# Antibody substitutions against a nematode ankyrin repeat protein

The target is an ankyrin repeat protein from Meloidogyne incognita.

Target sequence: MDIFMASSIGNYALVEEYILNNNELVNYKNKKGWTPIMYSAQSGNMDVCKLLLDNGANPELTNDVGKNANDLAVYWGHPPFN

Starting antibody Fv, numbered sequentially along each chain: VH: EVQLVESGGGLIQPGGSLRLSCAASGLTLSDYSISWVRQAPGKGLEWVSVINNNGRTKYADSVKGRFTISRDNSKNTLYLQMNSLRAEDTAVYYCARLGFDSSSWGQGTLVTVSS VL: DIQMTQSPSSLSASVGDRVTITCQASQDIYYFLNWYQQKPGKAPKLLIYDADSLQTGVPSRFSGSGSGTDFTFTISSLQPEDIATYYCQQAINTSYTFGQGTRLEIK

Here is the predicted structure of the unmutated complex.
Amino acid sequence: MDIFMASSIGNYALVEEYILNNNELVNYKNKKGWTPIMYSAQSGNMDVCKLLLDNGANPELTNDVGKNANDLAVYWGHPPFN
Amino acid sequence: EVQLVESGGGLIQPGGSLRLSCAASGLTLSDYSISWVRQAPGKGLEWVSVINNNGRTKYADSVKGRFTISRDNSKNTLYLQMNSLRAEDTAVYYCARLGFDSSSWGQGTLVTVSS
Amino acid sequence: DIQMTQSPSSLSASVGDRVTITCQASQDIYYFLNWYQQKPGKAPKLLIYDADSLQTGVPSRFSGSGSGTDFTFTISSLQPEDIATYYCQQAINTSYTFGQGTRLEIK
């Protein structure tokens, strides 16, 4: 599974392994403009959100519909993070 | 505009040492993973070494223990120290930012290891 | 390190032909695969990233497909300027290993 799916399901160990292997993945946008932290924020996996933030994730990046990670967290009923 | 300019190549005897440099402009090297990639005459591309933005380094098995990648952030310059050179190290050496959806390459510098 | 095995090693085709090159990774790299074109005396040029995404300014006759370990690069209608060597390259980790290359010639 890729880093986006790993972030979505909250697989902390696999997300950490991806970052160690290629730290540029932290802010990489997939074809929909989503970054890994957008997926972990949407799913409410806050330990993965913190892992990504600690490794340089930018939560202000927006996907192709203009939503950032915090927007996705709030829309799906999770607490906002900063 | 991104420019990567390699230098320091030349003719050296087996067992010798050379230091390659890669001067960058239009790109801050410490923001990215930057690689050395080599190409022996008439052969394919071979990844050699990388220094990540956090300073972590990796090496191909063929050069591990003999080559050292480093970066001087104040000069925005990447280095490759090559020791114990062998004939099979003969190649054009490229400095490259290799990313997911973009790449930047220098024009290369030729290293020839011959007696 | 992840090994990239490219096939064929060389290929000769006529203008207008469909050309297909394959690449196999030694382990799952998902879709993190790039295709490069290199002309003699020049640095490589990125054509396709993420297995199937065309780089800006690259003609639409170039395409890629695949995921996991098996990938395909296609030129739909070969043009004279496509004489080059083509490389696949994994991008899942920063040990950015390349395939051995495919030399493409025009008959």

Every structure and binding effect described here is computed, not measured.

## Trial 1: heavy p.Ser33Trp

Heavy Ser33, in CDR-H1, hydrogen-bonds through its backbone to target Glu24. If built, would this variant beat the current lead, the starting design?

Result: Probably not; it is predicted to fall far short. No reliable pose emerges, perhaps because the bulky indole has no room beside Glu24.

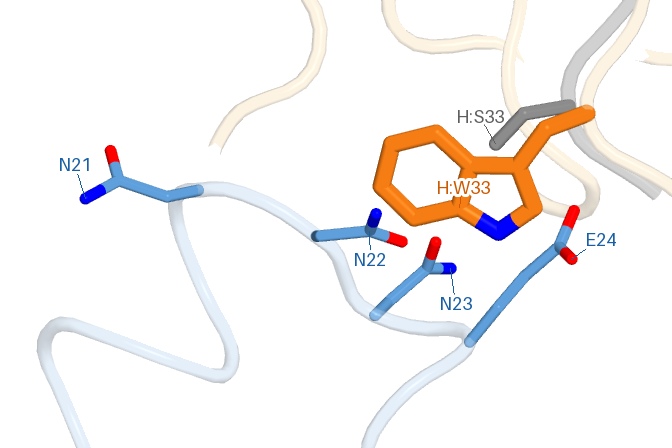
Heavy p.Ser33Trp overlaid on the lead's pose near target Asn23 and Glu24, with the old side chain gray, the new orange and target residues blue. Each close-up shows one of several predicted models, with close polar atoms joined by dashes; the description keeps to bonds found in a majority of the models.

## Trial 2: heavy p.Ser33Arg, heavy p.Asn53Ile, light p.Tyr49His

Heavy Ser33 and Asn53 hydrogen-bond to target Glu24 and Asn23 respectively, while light framework Tyr49 grazes target Tyr28. Is binding predicted to drop?

Result: Yes, sharply, and the placement becomes uncertain. Arginine may be too long despite its complementary charge, and isoleucine's side chain cannot hydrogen-bond, but neither is tested alone.

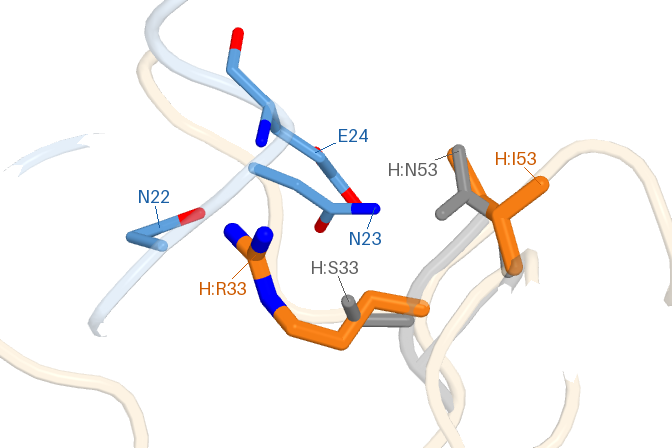
Heavy p.Ser33Arg and p.Asn53Ile overlaid on the lead's pose near target Asn22, Asn23 and Glu24.

## Trial 3: light p.Tyr30Met, p.Tyr31Arg, p.Asp52Glu

Light Tyr30 rests against target Met1 and Asp2 and hydrogen-bonds to the Met1 backbone. Light Tyr31 hydrogen-bonds to Asp2, and light Asp52 forms a salt bridge with target Lys31. Do these substitutions strengthen binding?

Result: No, predicted binding gets much weaker, with no dependable pose. Losing two rings near the target's N-terminus may matter, as may lengthening the acid.

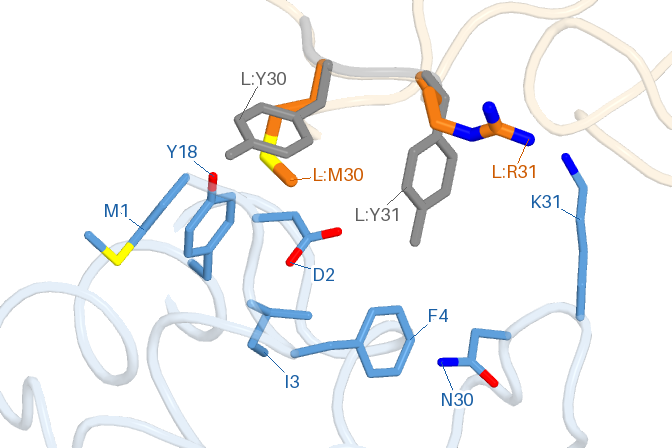
Light p.Tyr30Met and p.Tyr31Arg overlaid on the lead's pose near target Met1, Asp2 and Tyr18.

## Trial 4: heavy p.Asn53Phe, light p.Phe32Leu, light p.Asp52Glu

Heavy Asn53 hydrogen-bonds to target Asn23, light Phe32 lies against target Leu25 and Tyr28, and light Asp52 pairs with target Lys31. Is this combination harmful or helpful?

Result: Very harmful, in the prediction. The antibody finds no convincing position. A lost amide, a smaller hydrophobic surface or a displaced charge could each contribute.

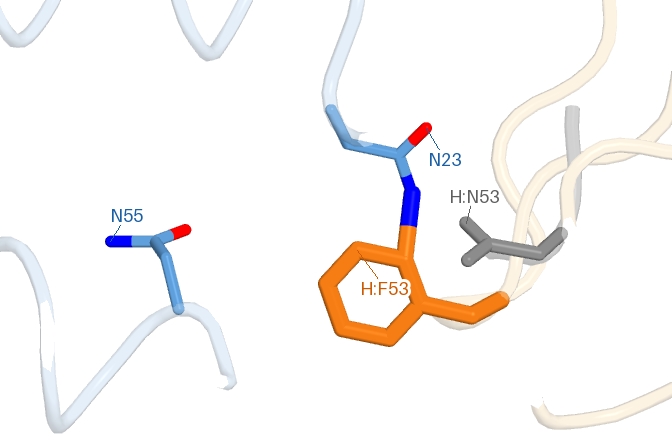
Heavy p.Asn53Phe with target Asn23 and Asn55.

## Trial 5: heavy p.Ser33Thr

Heavy Ser33 holds target Glu24 only through its backbone. Would threonine here outperform the current lead?

Result: Most likely, yes; predicted binding improves, and this variant becomes the current lead. Thr33 keeps the backbone bond, adds a side-chain hydrogen bond and nestles against Glu24. Its extra methyl probably fills a little space and orients the hydroxyl toward the acid. Heavy Asn52 also gains contact with target Asn23, while light Asn93 eases away from target Asn21.

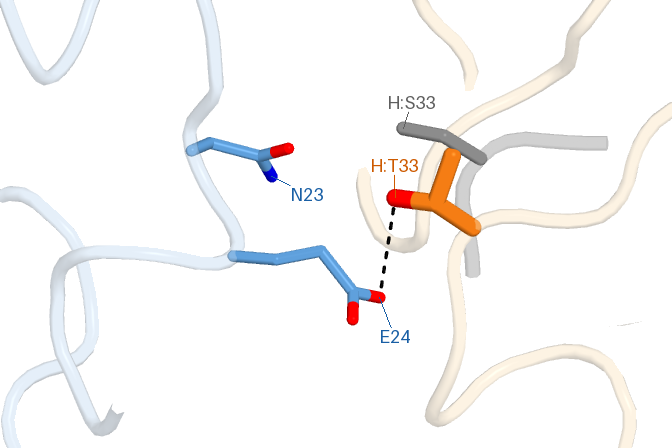
Heavy p.Ser33Thr with target Asn23 and Glu24.

## Trial 6: light p.Asn93Gln

Light Asn93, in CDR-L3, now only brushes target Asn21 and Asn22. With glutamine introduced, is binding predicted to drop?

Result: No, it is predicted to stay about level, and the current lead stands. The longer amide settles against Asn21, but heavy Arg56 loses a hydrogen bond to the backbone of target Leu20. The two effects may cancel.

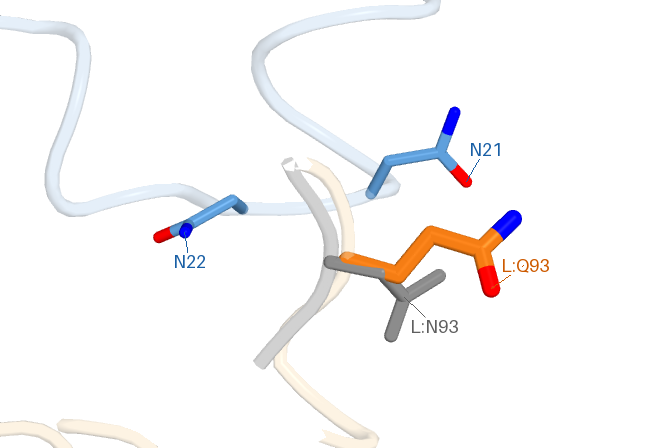
Light p.Asn93Gln with target Asn21 and Asn22.

## Trial 7: light p.Tyr96Glu

Light Tyr96, in CDR-L3, hydrogen-bonds to target Asn22. Does glutamate strengthen binding?

Result: No, modelled binding gets far weaker, and the pose is unresolved. Glutamate may be too short to replace the tyrosine's bond, and its charge could repel nearby target Glu24.

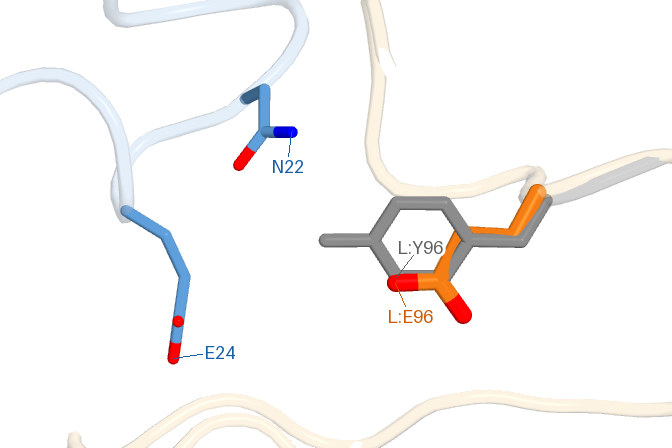
Light p.Tyr96Glu overlaid on the lead's pose near target Asn22 and Glu24.

## Trial 8: light p.Tyr49Ile, p.Ile92Trp

Light Tyr49 skims target Tyr28, and light Ile92 leans on target Tyr18. Is this pair harmful or helpful?

Result: Apparently very harmful to predicted binding, with no trustworthy pose. Tryptophan might crowd Tyr18, or losing the framework ring might unsettle neighboring loops.

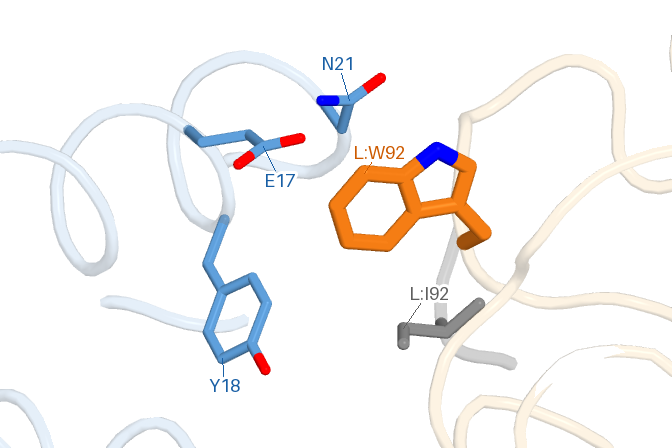
Light p.Ile92Trp with target Glu17, Tyr18 and Asn21.

## Trial 9: heavy p.Thr33Ile, light p.Tyr31Lys, light p.Ile92Arg

Heavy Thr33 hydrogen-bonds to and contacts target Glu24, light Tyr31 does the same with target Asp2, and light Ile92 meets target Tyr18. Would this variant beat the current lead?

Result: Probably not; its predicted binding is far poorer and its placement doubtful. Isoleucine keeps threonine's branching but lacks the hydroxyl, one plausible cost. The added positive charges fail to rescue the combination, despite nearby target acids.

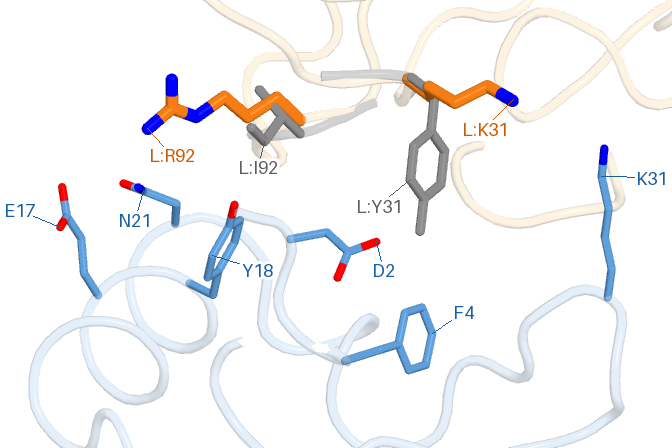
Light p.Ile92Arg and p.Tyr31Lys overlaid on the lead's pose near target Asp2, Glu17 and Tyr18.

## Trial 10: light p.Tyr30Leu, p.Tyr31Phe, p.Ser53Gly

Light Tyr30 now sits against target Met1 and Tyr18, light Tyr31 hydrogen-bonds to target Asp2, and light Ser53 is just within reach of target Lys31. Is binding predicted to drop?

Result: Yes, steeply, leaving no credible pose. The substitutions remove a ring and the hydroxyl that bonds to Asp2, and glycine may loosen CDR-L2. Their separate effects are unknown.

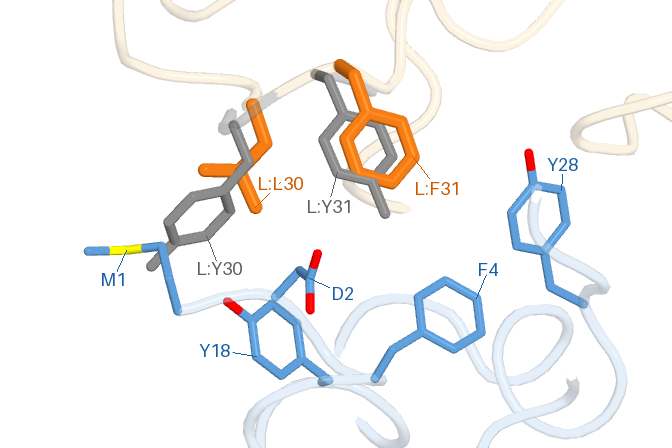
Light p.Tyr30Leu and p.Tyr31Phe with target Met1, Asp2 and Tyr18.

## Trial 11: heavy p.Lys58Thr

Heavy Lys58, in CDR-H2, hydrogen-bonds to the backbone of target Asn21. Does threonine strengthen binding?

Result: No, computed binding becomes much weaker, without a well-defined pose. Threonine is probably too short to reach the carbonyl that lysine's amino group can engage.

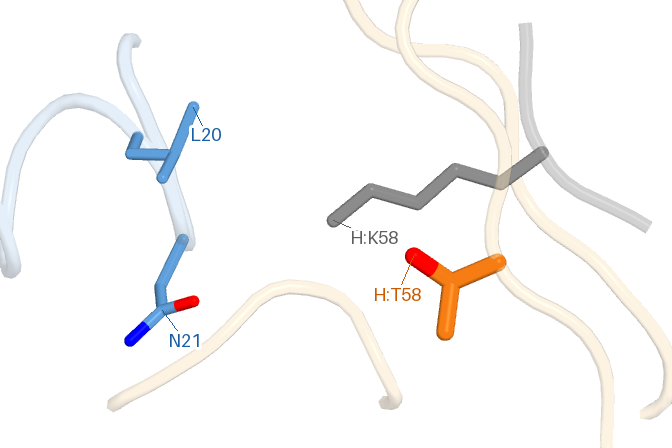
Heavy p.Lys58Thr with target Leu20 and Asn21.

## Trial 12: heavy p.Asn53Tyr

Heavy Asn53, in CDR-H2, hydrogen-bonds to target Asn23. Is tyrosine harmful or helpful?

Result: Strongly harmful, by prediction, and no pose is secure. Tyrosine can hydrogen-bond, but its hydroxyl lies beyond a large ring. A compact polar group seems to fit best, consistent with the earlier combinations containing isoleucine or phenylalanine here.

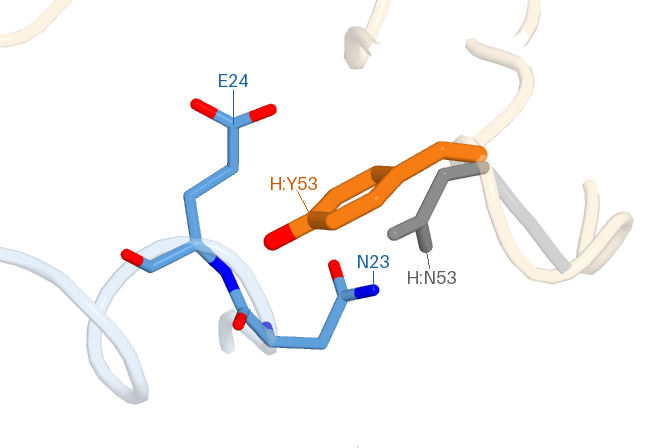
Heavy p.Asn53Tyr overlaid on the lead's pose near target Asn23 and Glu24.

## Trial 13: heavy p.Phe100Leu, light p.Tyr30Phe

Heavy Phe100, in CDR-H3, presses against target Asn22, Glu24, Leu25 and Tyr28. Light Tyr30 contacts target Met1 and Tyr18. Would this variant beat the current lead?

Result: Most likely, yes, by a large predicted margin, and it becomes the current lead. Leu100 keeps those contacts except Asn22, and Phe30 adds target Asp2. Light Asn93 regains target Asn21, while heavy Thr33 and light Ile92 lose their packing against target Glu24 and Tyr18 respectively. Leucine may fit more comfortably, and position 30 may need only the ring, but the credit cannot be divided.

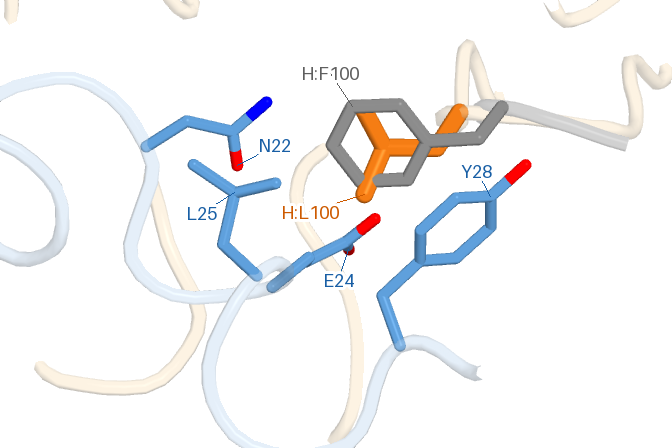
Heavy p.Phe100Leu with target Asn22, Glu24, Leu25 and Tyr28.

## Trial 14: heavy p.Leu100Phe, light p.Tyr49Phe, light p.Ser53Thr

Heavy Leu100 lies against target Glu24, Leu25 and Tyr28. Light Tyr49 and Ser53 graze target Tyr28 and Lys31 respectively. Is binding predicted to drop?

Result: Yes, greatly. All three replacements touch the same partners as before. Heavy Thr33 regains packing against Glu24, while heavy Asp101 loses it against Tyr28. These small shifts hardly explain the drop. It fits a preference for leucine at heavy 100, though the light substitutions may contribute.

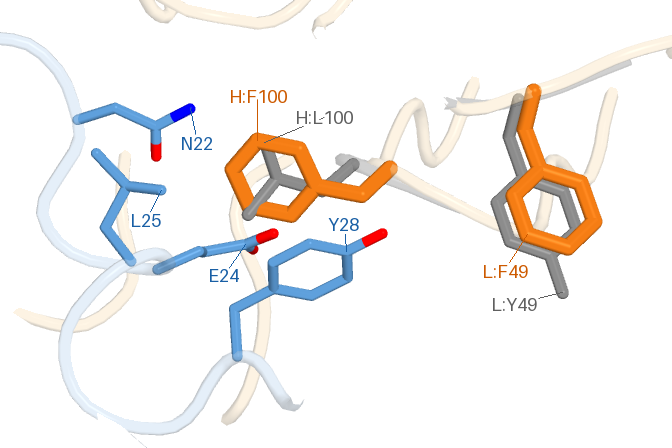
Heavy p.Leu100Phe and light p.Tyr49Phe with target Asn22, Glu24, Leu25 and Tyr28.

## Trial 15: light p.Ile92Leu, p.Asn93Gln, p.Thr94Asn

Light Ile92 now only brushes target Asn21, Asn22 and Leu25, and light Asn93 rests on Asn21. Light Thr94 contacts Asn22 and hydrogen-bonds to the Asn21 backbone through both its backbone and side chain. Do these substitutions strengthen binding?

Result: Yes, predicted binding strengthens, giving a new current lead. Leu92 reaches target Tyr18, and Gln93 stays on Asn21. Asn94 loses the side-chain hydrogen bond but keeps the other contacts. Restored hydrophobic contact with Tyr18 is a plausible reason, though no variant isolates it.

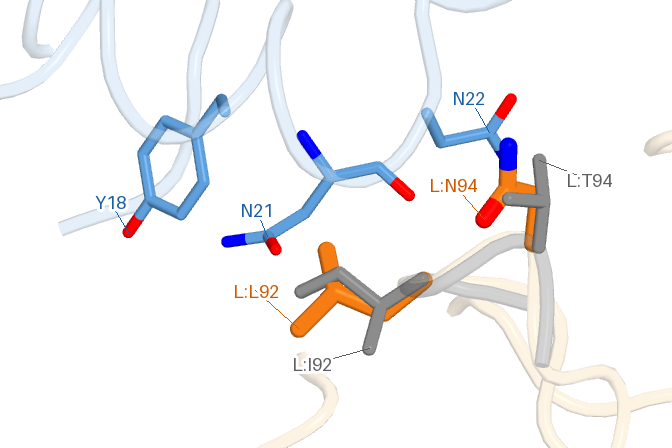
Light p.Thr94Asn and p.Ile92Leu with target Tyr18, Asn21 and Asn22.

## The best design and what the target wants

The best design carries heavy p.Ser33Thr and p.Phe100Leu with light p.Tyr30Phe, p.Ile92Leu, p.Asn93Gln and p.Thr94Asn. It is predicted to bind far better than the starting design, with a confidently modelled interface.

Final sequence: VH: EVQLVESGGGLIQPGGSLRLSCAASGLTLSDYTISWVRQAPGKGLEWVSVINNNGRTKYADSVKGRFTISRDNSKNTLYLQMNSLRAEDTAVYYCARLGLDSSSWGQGTLVTVSS VL: DIQMTQSPSSLSASVGDRVTITCQASQDIFYFLNWYQQKPGKAPKLLIYDADSLQTGVPSRFSGSGSGTDFTFTISSLQPEDIATYYCQQALQNSYTFGQGTRLEIK

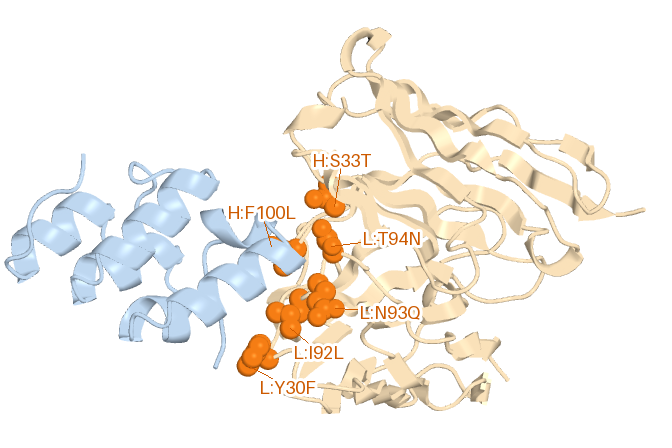
The final complex, with the target pale blue, the antibody pale orange and the substituted side chains as orange spheres.

Along target Asn21 to Glu24, the predictions favor polar partners of the right length. Glu24 takes a small hydroxyl from heavy Thr33 and a salt bridge from heavy Arg97. Asn23 suits the compact amide of heavy Asn53. Asn22 hydrogen-bonds to light Tyr96 and the light Ala91 backbone, while the Asn21 backbone engages the long heavy Lys58 and the light Asn94 backbone.

Around this stretch, the favored designs offer moderately sized hydrophobic groups: heavy Leu100 and light Phe32 against target Leu25 and Tyr28, light Phe30 against target Met1 and Tyr18, and light Leu92 against Tyr18. They also keep two acids, light Asp50 hydrogen-bonding to Tyr28 and light Asp52 pairing with target Lys31.

Single substitutions argue against great bulk at heavy 33 or 53, a short residue at heavy 58 and an acid at light 96. Removing the ring at light 30 or adding positive charge at light 31 or 92 fares poorly only in combinations, so those cautions are less certain.